Shaping a nanobody against a TapY2 family protein

The target is a TapY2 family type IVa secretion system protein from Thalassotalea, or possibly one domain of it.

Target sequence: MVIRTLICLTALFCSTNALAAQKQEMKCYVKDATGVDGIYLINSLQARIPYLKTDLVGKKFTKGLAKNRRIEQVVECVKETDEFDNVIARQLDRQTLR

Starting nanobody: QVQLVESGGGLVQTGDSLRLSCAASGRTSSLIIMGWFRQAPGKERELVAAINVKNGNTYYADFAKGRFTISRDNAKNMLYLRMSSLKPEDTAVYYCAAADEFLYHLSPEYFPYWGQGTQVTVSS

Structure prediction before any mutation:
């Protein structure tokens, strides 16, 4: 007498992309081609944080009355709640008054 | 669409206190950053202090720390600079400035709105 146990496989089709789609407020110390610098704010996808130093190059400065400048170099990015290691970046971060 | 008018400047003696006022009018509800700059004869315009008018966070130049206080009365659309322990080197034209967004830093070229200035003269 062979008892066939019907195992109902509940396939969890939960796509756990929640972490990859989750955003993190980041701040980046950036420079344009002429060396003009500033603090660039971005609400980055978690998955893109390791690539910010390349992803941001070429983006325009979009705040203030600054000339239309493009990011040439990303010097340092940190979480909004963290302190920059770079001393100039820390000084500029305080000047944004957020 | 924002107009700024400074007042309260004048001739004072070393050690005196003085309060500058800046009346903002127009589309003031959009303002985020306000600040005070100064320009002495033969010098470039320099930041004195700035404030986020929404959350009250402030920034002071090193020469202003401990002597100057920036404040905002949102109900009256007034910005103030209380200056104490004034020195002859504080002699300058003082300007009110404002912006309707966060700035990359507090250099004069980033502020879209300016007052016409008020003279402060500190005699020895």
């Amino acid at each position: 007498m062979v008892i066939r146990t019907l195992i109902c496989l509940t396939a969890l089709f939960c796509s756990t992309n929640a972490l990859a789609a989750q955003k993190q407020e980041m701040k980046c110390y950036v420079k344009d081609a002429t060396g003009v610098d500033g603090i660039y704010l971005i609400n980055s996808l978690q998955a893109r944080i390791p690539y910010l130093k390349t992803d941001l190059v070429g983006k325009k400065f979009t705040k203030g009355l600054a000339k239309n400048r493009r990011i040439e170099q990303v010097v340092e990015c940190v979480k909004e709640t963290d302190e920059f290691d770079n001393v100039i970046a820390r000084q500029l971060d305080r000047q944004t008054l957020r | 669409q924002v107009q700024l008018v400074e007042s309260g400047g004048g001739l004072v003696q070393t050690g005196d206190s003085l309060r500058l006022s800046c009346a903002a009018s127009g589309r003031t509800s959009s303002l985020i950053i306000m600040g005070w700059f100064r320009q002495a004869p033969g010098k470039e315009r320099e930041l004195v202090a700035a404030i986020n008018v929404k959350n009250g966070n402030t920034y002071y130049a090193d020469f202003a720390k401990g002597r100057f206080t920036i404040s905002r009365d949102n109900a009256k659309n007034m910005l103030y600079l209380r200056m104490s322990s004034l020195k002859p080197e504080d002699t300058a034209v003082y300007y009110c400035a404002a912006a309707d967004e966060f700035l990359y830093h507090l250099s004069p070229e980033y502020f879209p709105y300016w007052g016409q200035g008020t003279q402060v003269t500190v005699s020895s």

The target's site comprises a strand (Val36 to Tyr40), a loop (Lys60 to Arg69), and a helical stretch (Gln91 to Thr96) leading into Leu97 and Arg98. Numbering is sequential along each chain, with no antibody scheme. All structures and binding effects here are computed, not measured. Each step mutates the template, meaning the best design so far, and is compared with it. Mutated residues always belong to the binder.

Problem 1. What does asparagine in place of Leu103, in CDR3, do?

Solution. Predicted binding is weaker, so the template stands. Leu103 only grazes the target's Thr96, yet the variant cannot be placed reliably. So light a contact does not explain the loss.

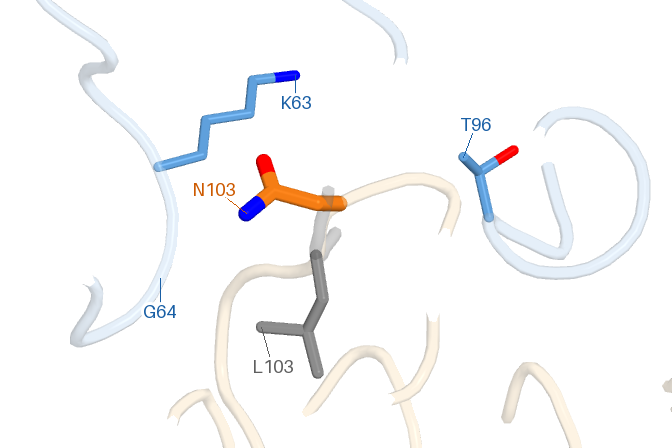
Asparagine in place of Leu103, overlaid on the template's pose near target Lys63, Gly64 and Thr96, with the old side chain gray, the new orange and target residues blue. Only one of the repeated predictions is pictured each time, with dashes for its possible hydrogen bonds; the text goes by what most predictions agree on, which may be fewer bonds.

Problem 2. How does phenylalanine in place of CDR3's Tyr110 fare?

Solution. It is predicted to be beneficial and enters the template. Tyrosine rests on the target's Ala66, whereas phenylalanine packs against Val36 and Phe61. Shedding the hydroxyl probably suits this nonpolar patch, although the binder's Tyr104 loses a hydrogen bond to the target's Thr62 backbone.

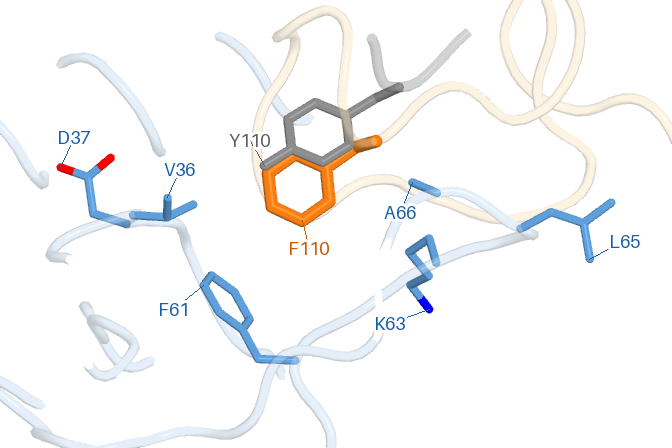
Phenylalanine in place of Tyr110, with target Val36, Phe61 and Ala66.

Problem 3. What follows from tyrosine in place of Phe102, in CDR3?

Solution. The modelled interaction gets much stronger, and the mutation is kept. Both residues hydrogen-bond through their backbone to the target's Lys63, but tyrosine also packs on Arg98, a contact phenylalanine has in the starting design and lacks in the template. A ring with a polar tip may sit better beside this charged residue.

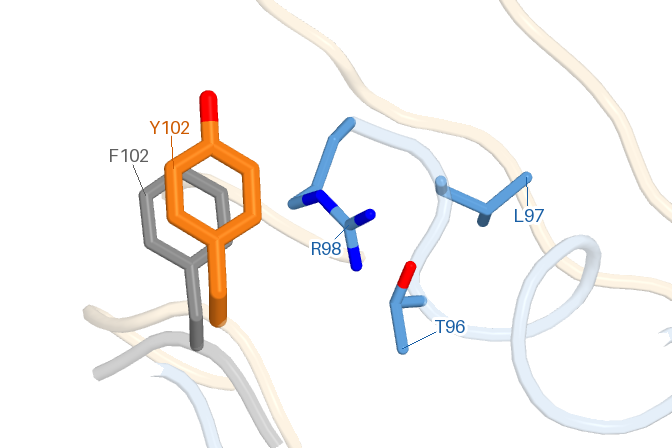
Tyrosine in place of Phe102, with target Thr96, Leu97 and Arg98.

Problem 4. What about arginine in place of Phe110?

Solution. Predicted binding is far weaker, and phenylalanine stays. In the current template its ring lies against the target's Val36, Phe61, Lys63 and Ala66; with arginine, no dependable pose emerges. A positive charge probably fits poorly among nonpolar groups and beside a lysine.

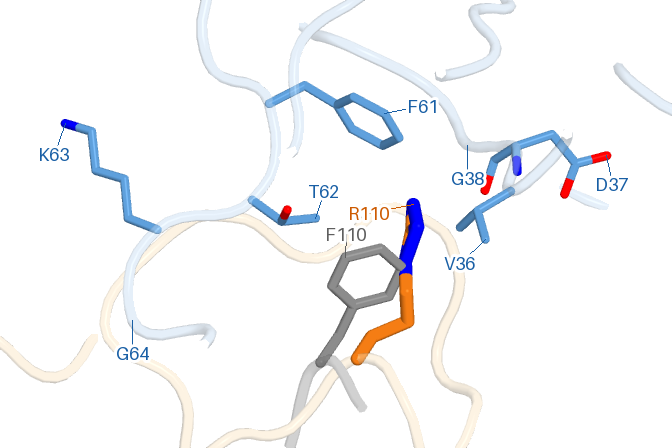
Arginine in place of Phe110, with target Val36, Phe61 and Lys63.

Problem 5. What is the effect of valine in place of Glu109, in CDR3?

Solution. This is predicted to be strongly deleterious and is dropped. Glu109 forms backbone hydrogen bonds with the target's Leu65 and Ala66, packs on Ala66 and makes a salt bridge with Arg69. Valine only brushes the target here, and the binder's Tyr104 leaves Thr62. Losing the backbone pairing may matter as much as losing the charge.

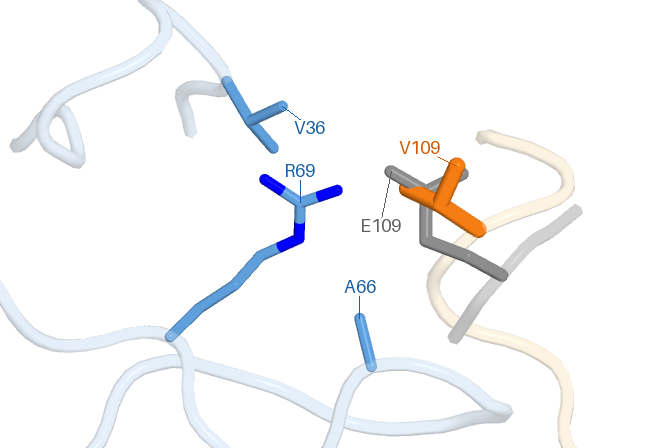
Valine in place of Glu109, with target Val36, Ala66 and Arg69.

Problem 6. What happens with lysine in place of Tyr59 in CDR2, plus aspartate in place of Glu101, isoleucine in place of Leu103 and glutamine in place of Leu106 in CDR3?

Solution. The modelled interaction gets much weaker, and all are discarded. In the template, Tyr59 and Leu106 pack on the target's Gln95, Tyr59 also hydrogen-bonds to it, and Glu101 forms a salt bridge with Lys63, which Leu103 grazes. The variant has no trustworthy pose, and no single mutation can be blamed.

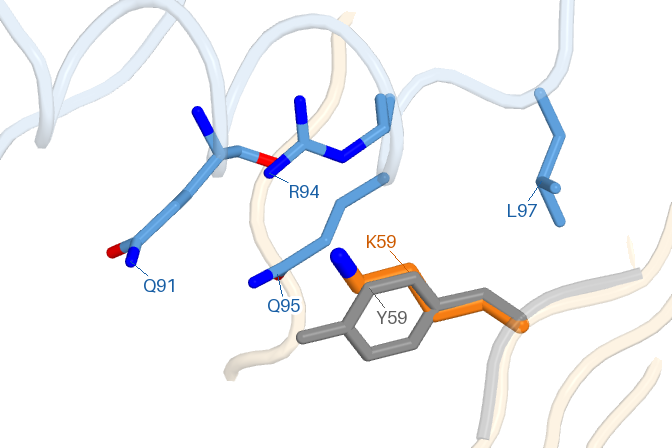
Lysine in place of Tyr59, overlaid on the template's pose near target Gln91, Arg94, Gln95 and Leu97.

Problem 7. How does lysine in place of CDR3's Pro112 perform?

Solution. Predicted binding is much weaker, leaving the template unchanged. Proline packs on the target's Gly64, while lysine finds no lasting contact. In this version of the loop, proline's rigidity may help hold that contact.

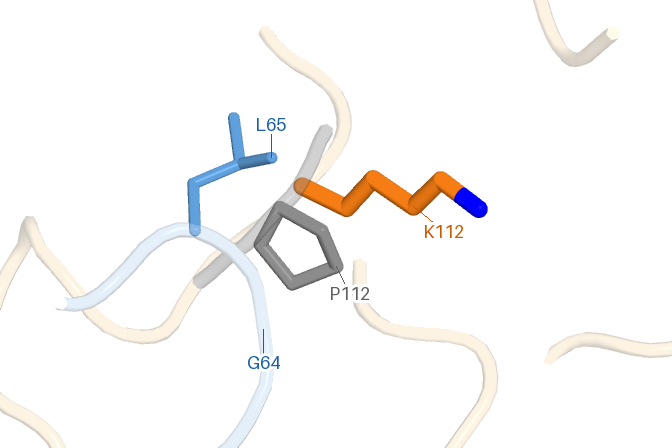
Lysine in place of Pro112, with target Gly64 and Leu65.

Problem 8. What results from combining leucine in place of Asn57 in CDR2 with serine in place of His105, valine in place of Glu109 and lysine in place of Pro112 in CDR3?

Solution. The set is predicted to be highly beneficial, and all four mutations join the template. Position 57 trades a hydrogen bond to the target's Arg98 backbone for nonpolar packing on Leu97. Ser105 keeps histidine's hydrogen bond to the Asp37 backbone but gives up its contacts with the Asp37 side chain and Leu92. Val109 now retains backbone pairing with Ala66 and packs on Arg69, and Lys112 rests on Gly64. Nearby, the binder's Asn55 gains a hydrogen bond to the Leu97 backbone, and its Tyr59 shifts a hydrogen bond from Gln95 to Gln91.

Val109 and Lys112 are each predicted to be deleterious alone, so their effect depends on context. No individual mutation can take the credit.

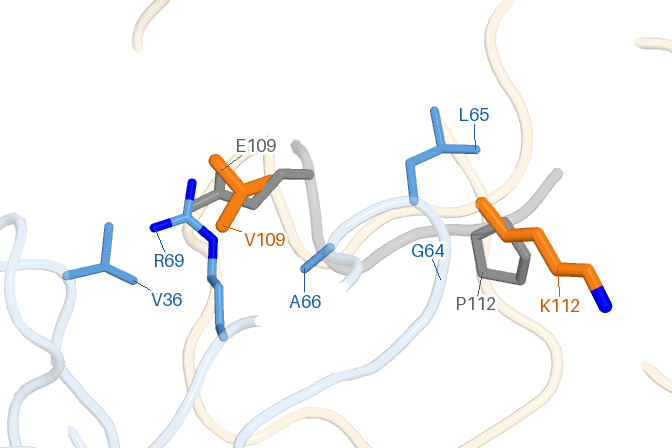
Valine in place of Glu109 and lysine in place of Pro112, with target Gly64, Ala66 and Arg69.

Problem 9. What does lysine in place of Ser105 do?

Solution. Predicted binding is far weaker, so serine remains. Lysine gains a salt bridge with the target's Asp37 and packs on Leu92, but the hydrogen bond to the Asp37 backbone disappears, and the binder's Tyr59 loses Gln91 and Arg94. The long side chain may shift the binder, costing more than the charge pair returns.

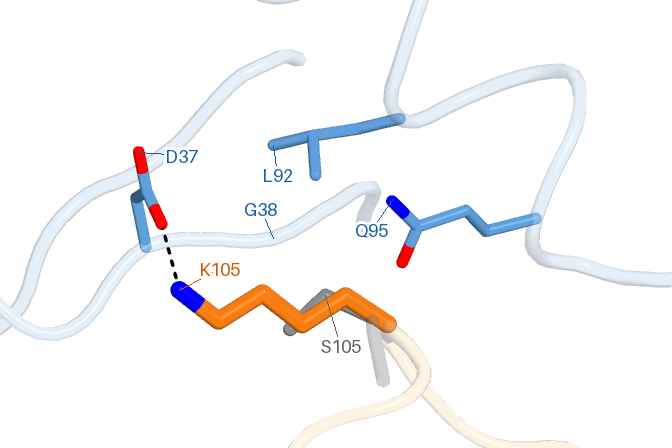
Lysine in place of Ser105, with target Asp37, Gly38 and Leu92.

Problem 10. How does valine in place of Ile33, in CDR1, compare?

Solution. The modelled interaction gets weaker, and isoleucine is retained. It packs on the target's Leu97, which valine, one carbon smaller, scarcely reaches. The binder's Glu101, Leu103 and Lys112 also lose contacts with the target's loop, suggesting that this packing steadies the wider interface.

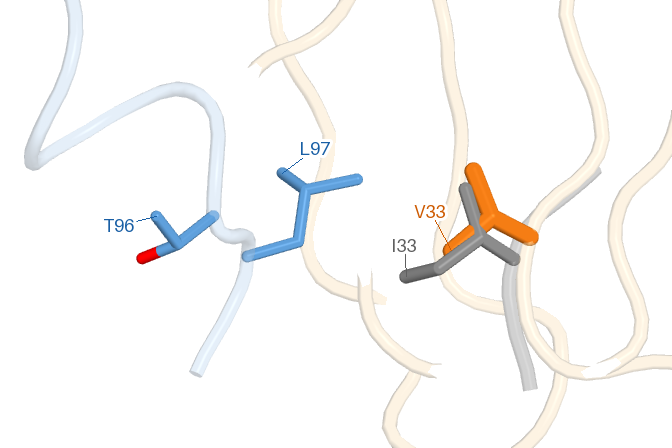
Valine in place of Ile33, with target Thr96 and Leu97.

Problem 11. What about leucine in place of Phe111, in CDR3?

Solution. The mutation is predicted to be neutral and is not adopted. Phenylalanine skims the target's Gly64 and Leu65, and leucine skims only Leu65, so little changes at the interface.

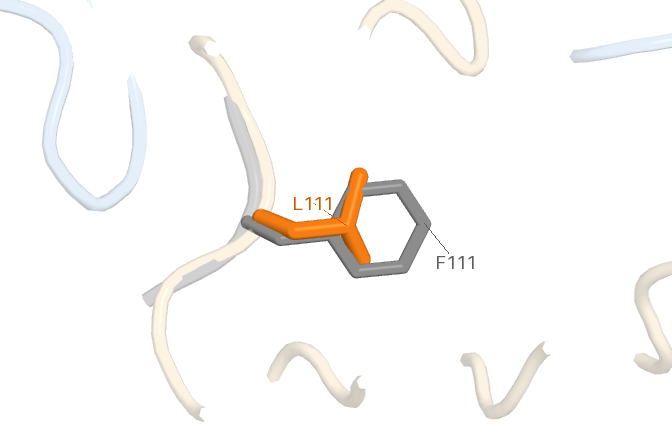
Leucine in place of Phe111, with no target residue near enough to draw.

Problem 12. What comes of methionine in place of CDR3's Ser107?

Solution. Predicted binding is much weaker, and the template holds. Methionine packs on the target's Val36, which serine hardly meets. However, the binder's Glu101 and Leu103 lose their salt bridge and packing, respectively, with Lys63, and Tyr104 leaves Thr62. The added bulk probably displaces CDR3.

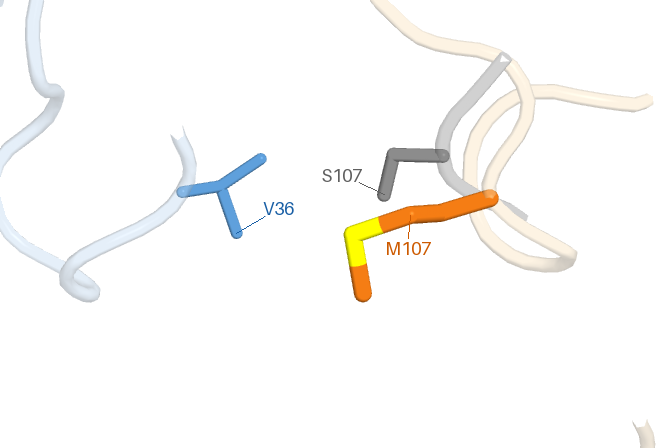
Methionine in place of Ser107, with target Val36.

Problem 13. How does arginine in place of Tyr104, in CDR3, fare?

Solution. It is predicted to be strongly deleterious and is rejected. Tyr104 spans the target's strand and loop, packing on Gly38, Tyr40, Phe61, Thr62 and Lys63 while pairing backbones with Ile39. The arginine variant has no reliable placement, plausibly because a flexible, charged chain cannot replace this ring.

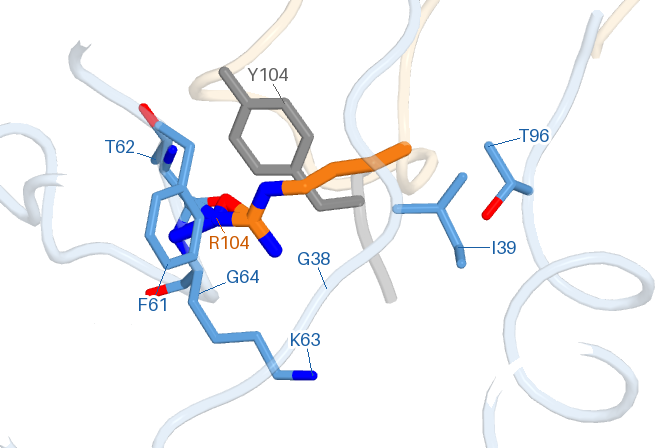
Arginine in place of Tyr104, with target Gly38, Ile39, Phe61 and Lys63.

Problem 14. What happens with tyrosine in place of Ile51 in CDR2, plus alanine in place of Ser105, glutamate in place of Phe110 and asparagine in place of Phe111?

Solution. The modelled interaction gets far weaker, and none is kept. No credible pose is found. Ile51 and Phe111 have only marginal target contacts, so likelier causes are removing the serine hydroxyl beside the target's Asp37 and putting charge into the Val36 and Phe61 patch, though neither is isolated.

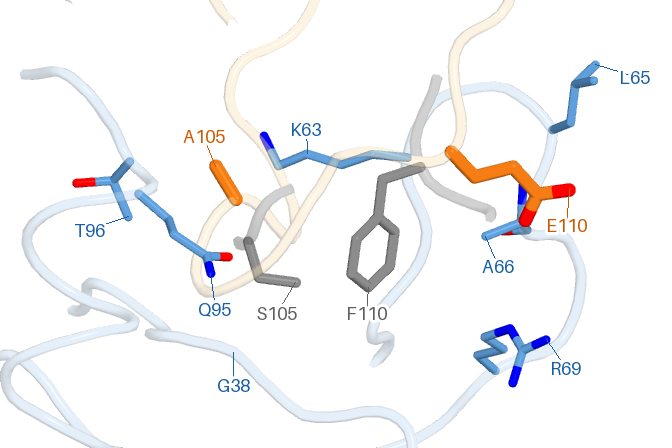
Glutamate in place of Phe110 and alanine in place of Ser105, overlaid on the template's pose near target Gly38, Lys63 and Ala66.

Problem 15. What is the effect of tyrosine in place of Phe111?

Solution. Predicted binding is much weaker, so Phe111 stays. Tyrosine likewise only skims the target's Gly64, but the binder's Glu101 and Leu103 lose contacts with Lys63, and Phe110 leaves Ala66. Since leucine is tolerated, this position may need a nonpolar side chain to support CDR3's shape.

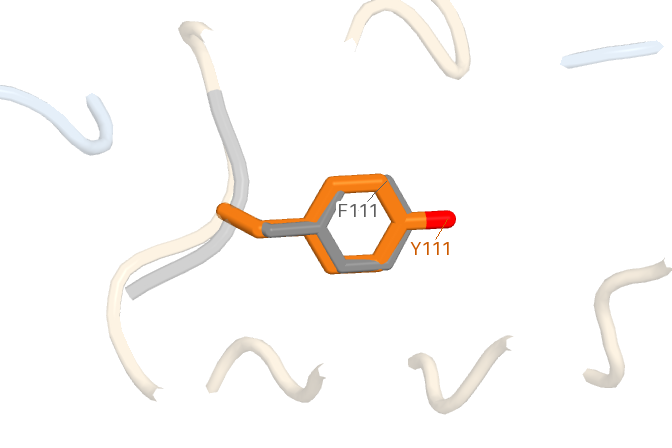
Tyrosine in place of Phe111, with no target residue close enough to show.

Problem 16. What follows from phenylalanine in place of Leu57, tryptophan in place of Tyr59, isoleucine in place of Glu101 and threonine in place of Ser107?

Solution. Together they are predicted to be highly deleterious and are set aside. The pose becomes uncertain. Larger rings may crowd the target's Leu97 and helix, and isoleucine cannot form Glu101's salt bridge with Lys63, but these effects cannot be separated.

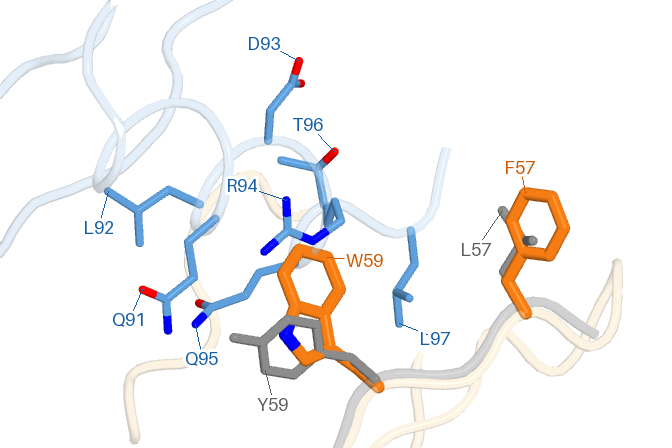
Tryptophan in place of Tyr59 and phenylalanine in place of Leu57, overlaid on the template's pose near target Gln91, Gln95 and Leu97.

Problem 17. How does CDR3 respond to lysine in place of Asp100, arginine in place of Glu101, glutamate in place of Val109 and proline in place of Lys112?

Solution. Predicted binding is far weaker, and the template is unchanged. The variant finds no dependable pose. Asp100 has no stable target contact, and Glu109 and Pro112 occur together in earlier templates. Arg101 is a suspect, since it would put a like charge beside the target's Lys63, but it is not tested alone.

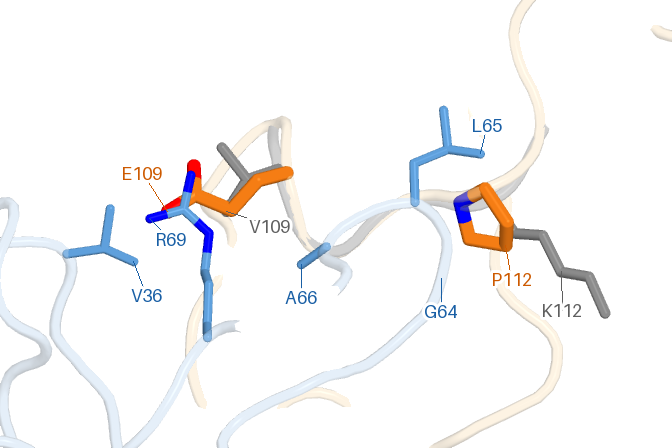
Glutamate in place of Val109 and proline in place of Lys112, overlaid on the template's pose near target Gly64, Ala66 and Arg69.

Problem 18. What results from asparagine in place of Leu57, arginine in place of Glu101, tyrosine in place of Ser105 and proline in place of Lys112?

Solution. The modelled interaction gets much weaker, and the set is discarded. Again the binder cannot be placed with confidence. The mutations remove leucine from the target's Leu97, reverse the charge facing Lys63 and add bulk beside Asp37; any could contribute.

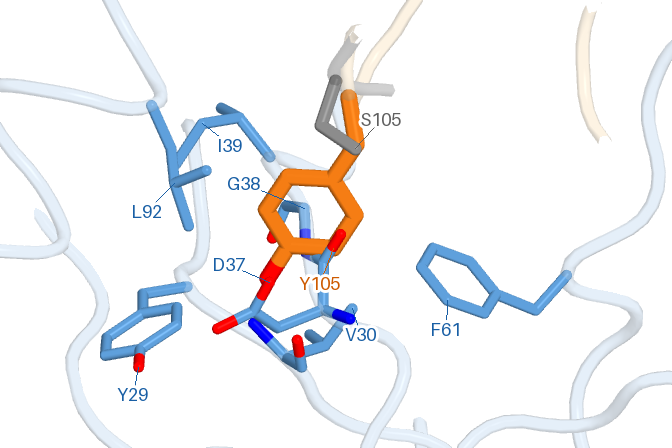
Tyrosine in place of Ser105, overlaid on the template's pose near target Asp37, Gly38 and Leu92.

The best design is the template from step 8, carrying Leu57, Tyr102, Ser105, Val109, Phe110 and Lys112. Its predicted binding is far stronger than the starting nanobody's, and its interface is modelled with confidence.

Final nanobody: QVQLVESGGGLVQTGDSLRLSCAASGRTSSLIIMGWFRQAPGKERELVAAINVKNGLTYYADFAKGRFTISRDNAKNMLYLRMSSLKPEDTAVYYCAAADEYLYSLSPVFFKYWGQGTQVTVSS

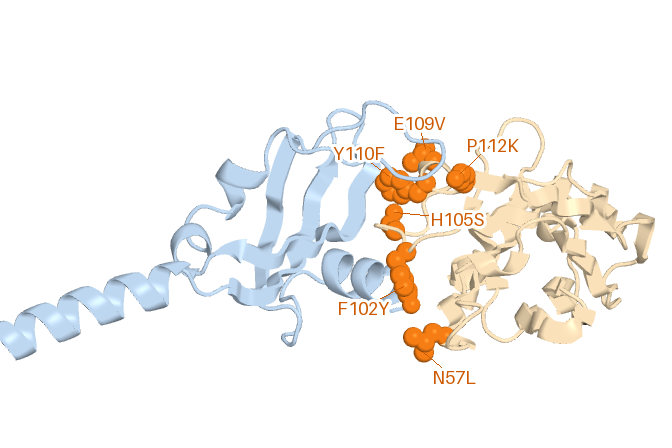
The final complex, with the target pale blue, the binder pale orange and side chains that differ from the start as orange spheres.

The predictions favor a CDR3 anchored by aromatic rings: Tyr104 across the target's strand and loop, Phe110 on its Val36 and Phe61 patch, and Tyr102 against its Arg98. They also favor hydrogen bonds from the binder's Ser105 and Val109 to the target's Asp37 and Ala66 backbones. An acidic Glu101 facing the target's Lys63 appears useful, though it is only ever mutated in combination. The target's Leu97 suits nonpolar neighbors, the binder's Ile33 and Leu57, with Asn52 and Asn55 bonding to its backbone, while the binder's Tyr59 and Leu106 cover the target's helix.

In the binder, the predictions argue against arginine at 104 or 110, long side chains at 105 or 107, a smaller one at 33, and polar groups at 103 or 111. A new local contact is favored only when the rest of the interface stays seated.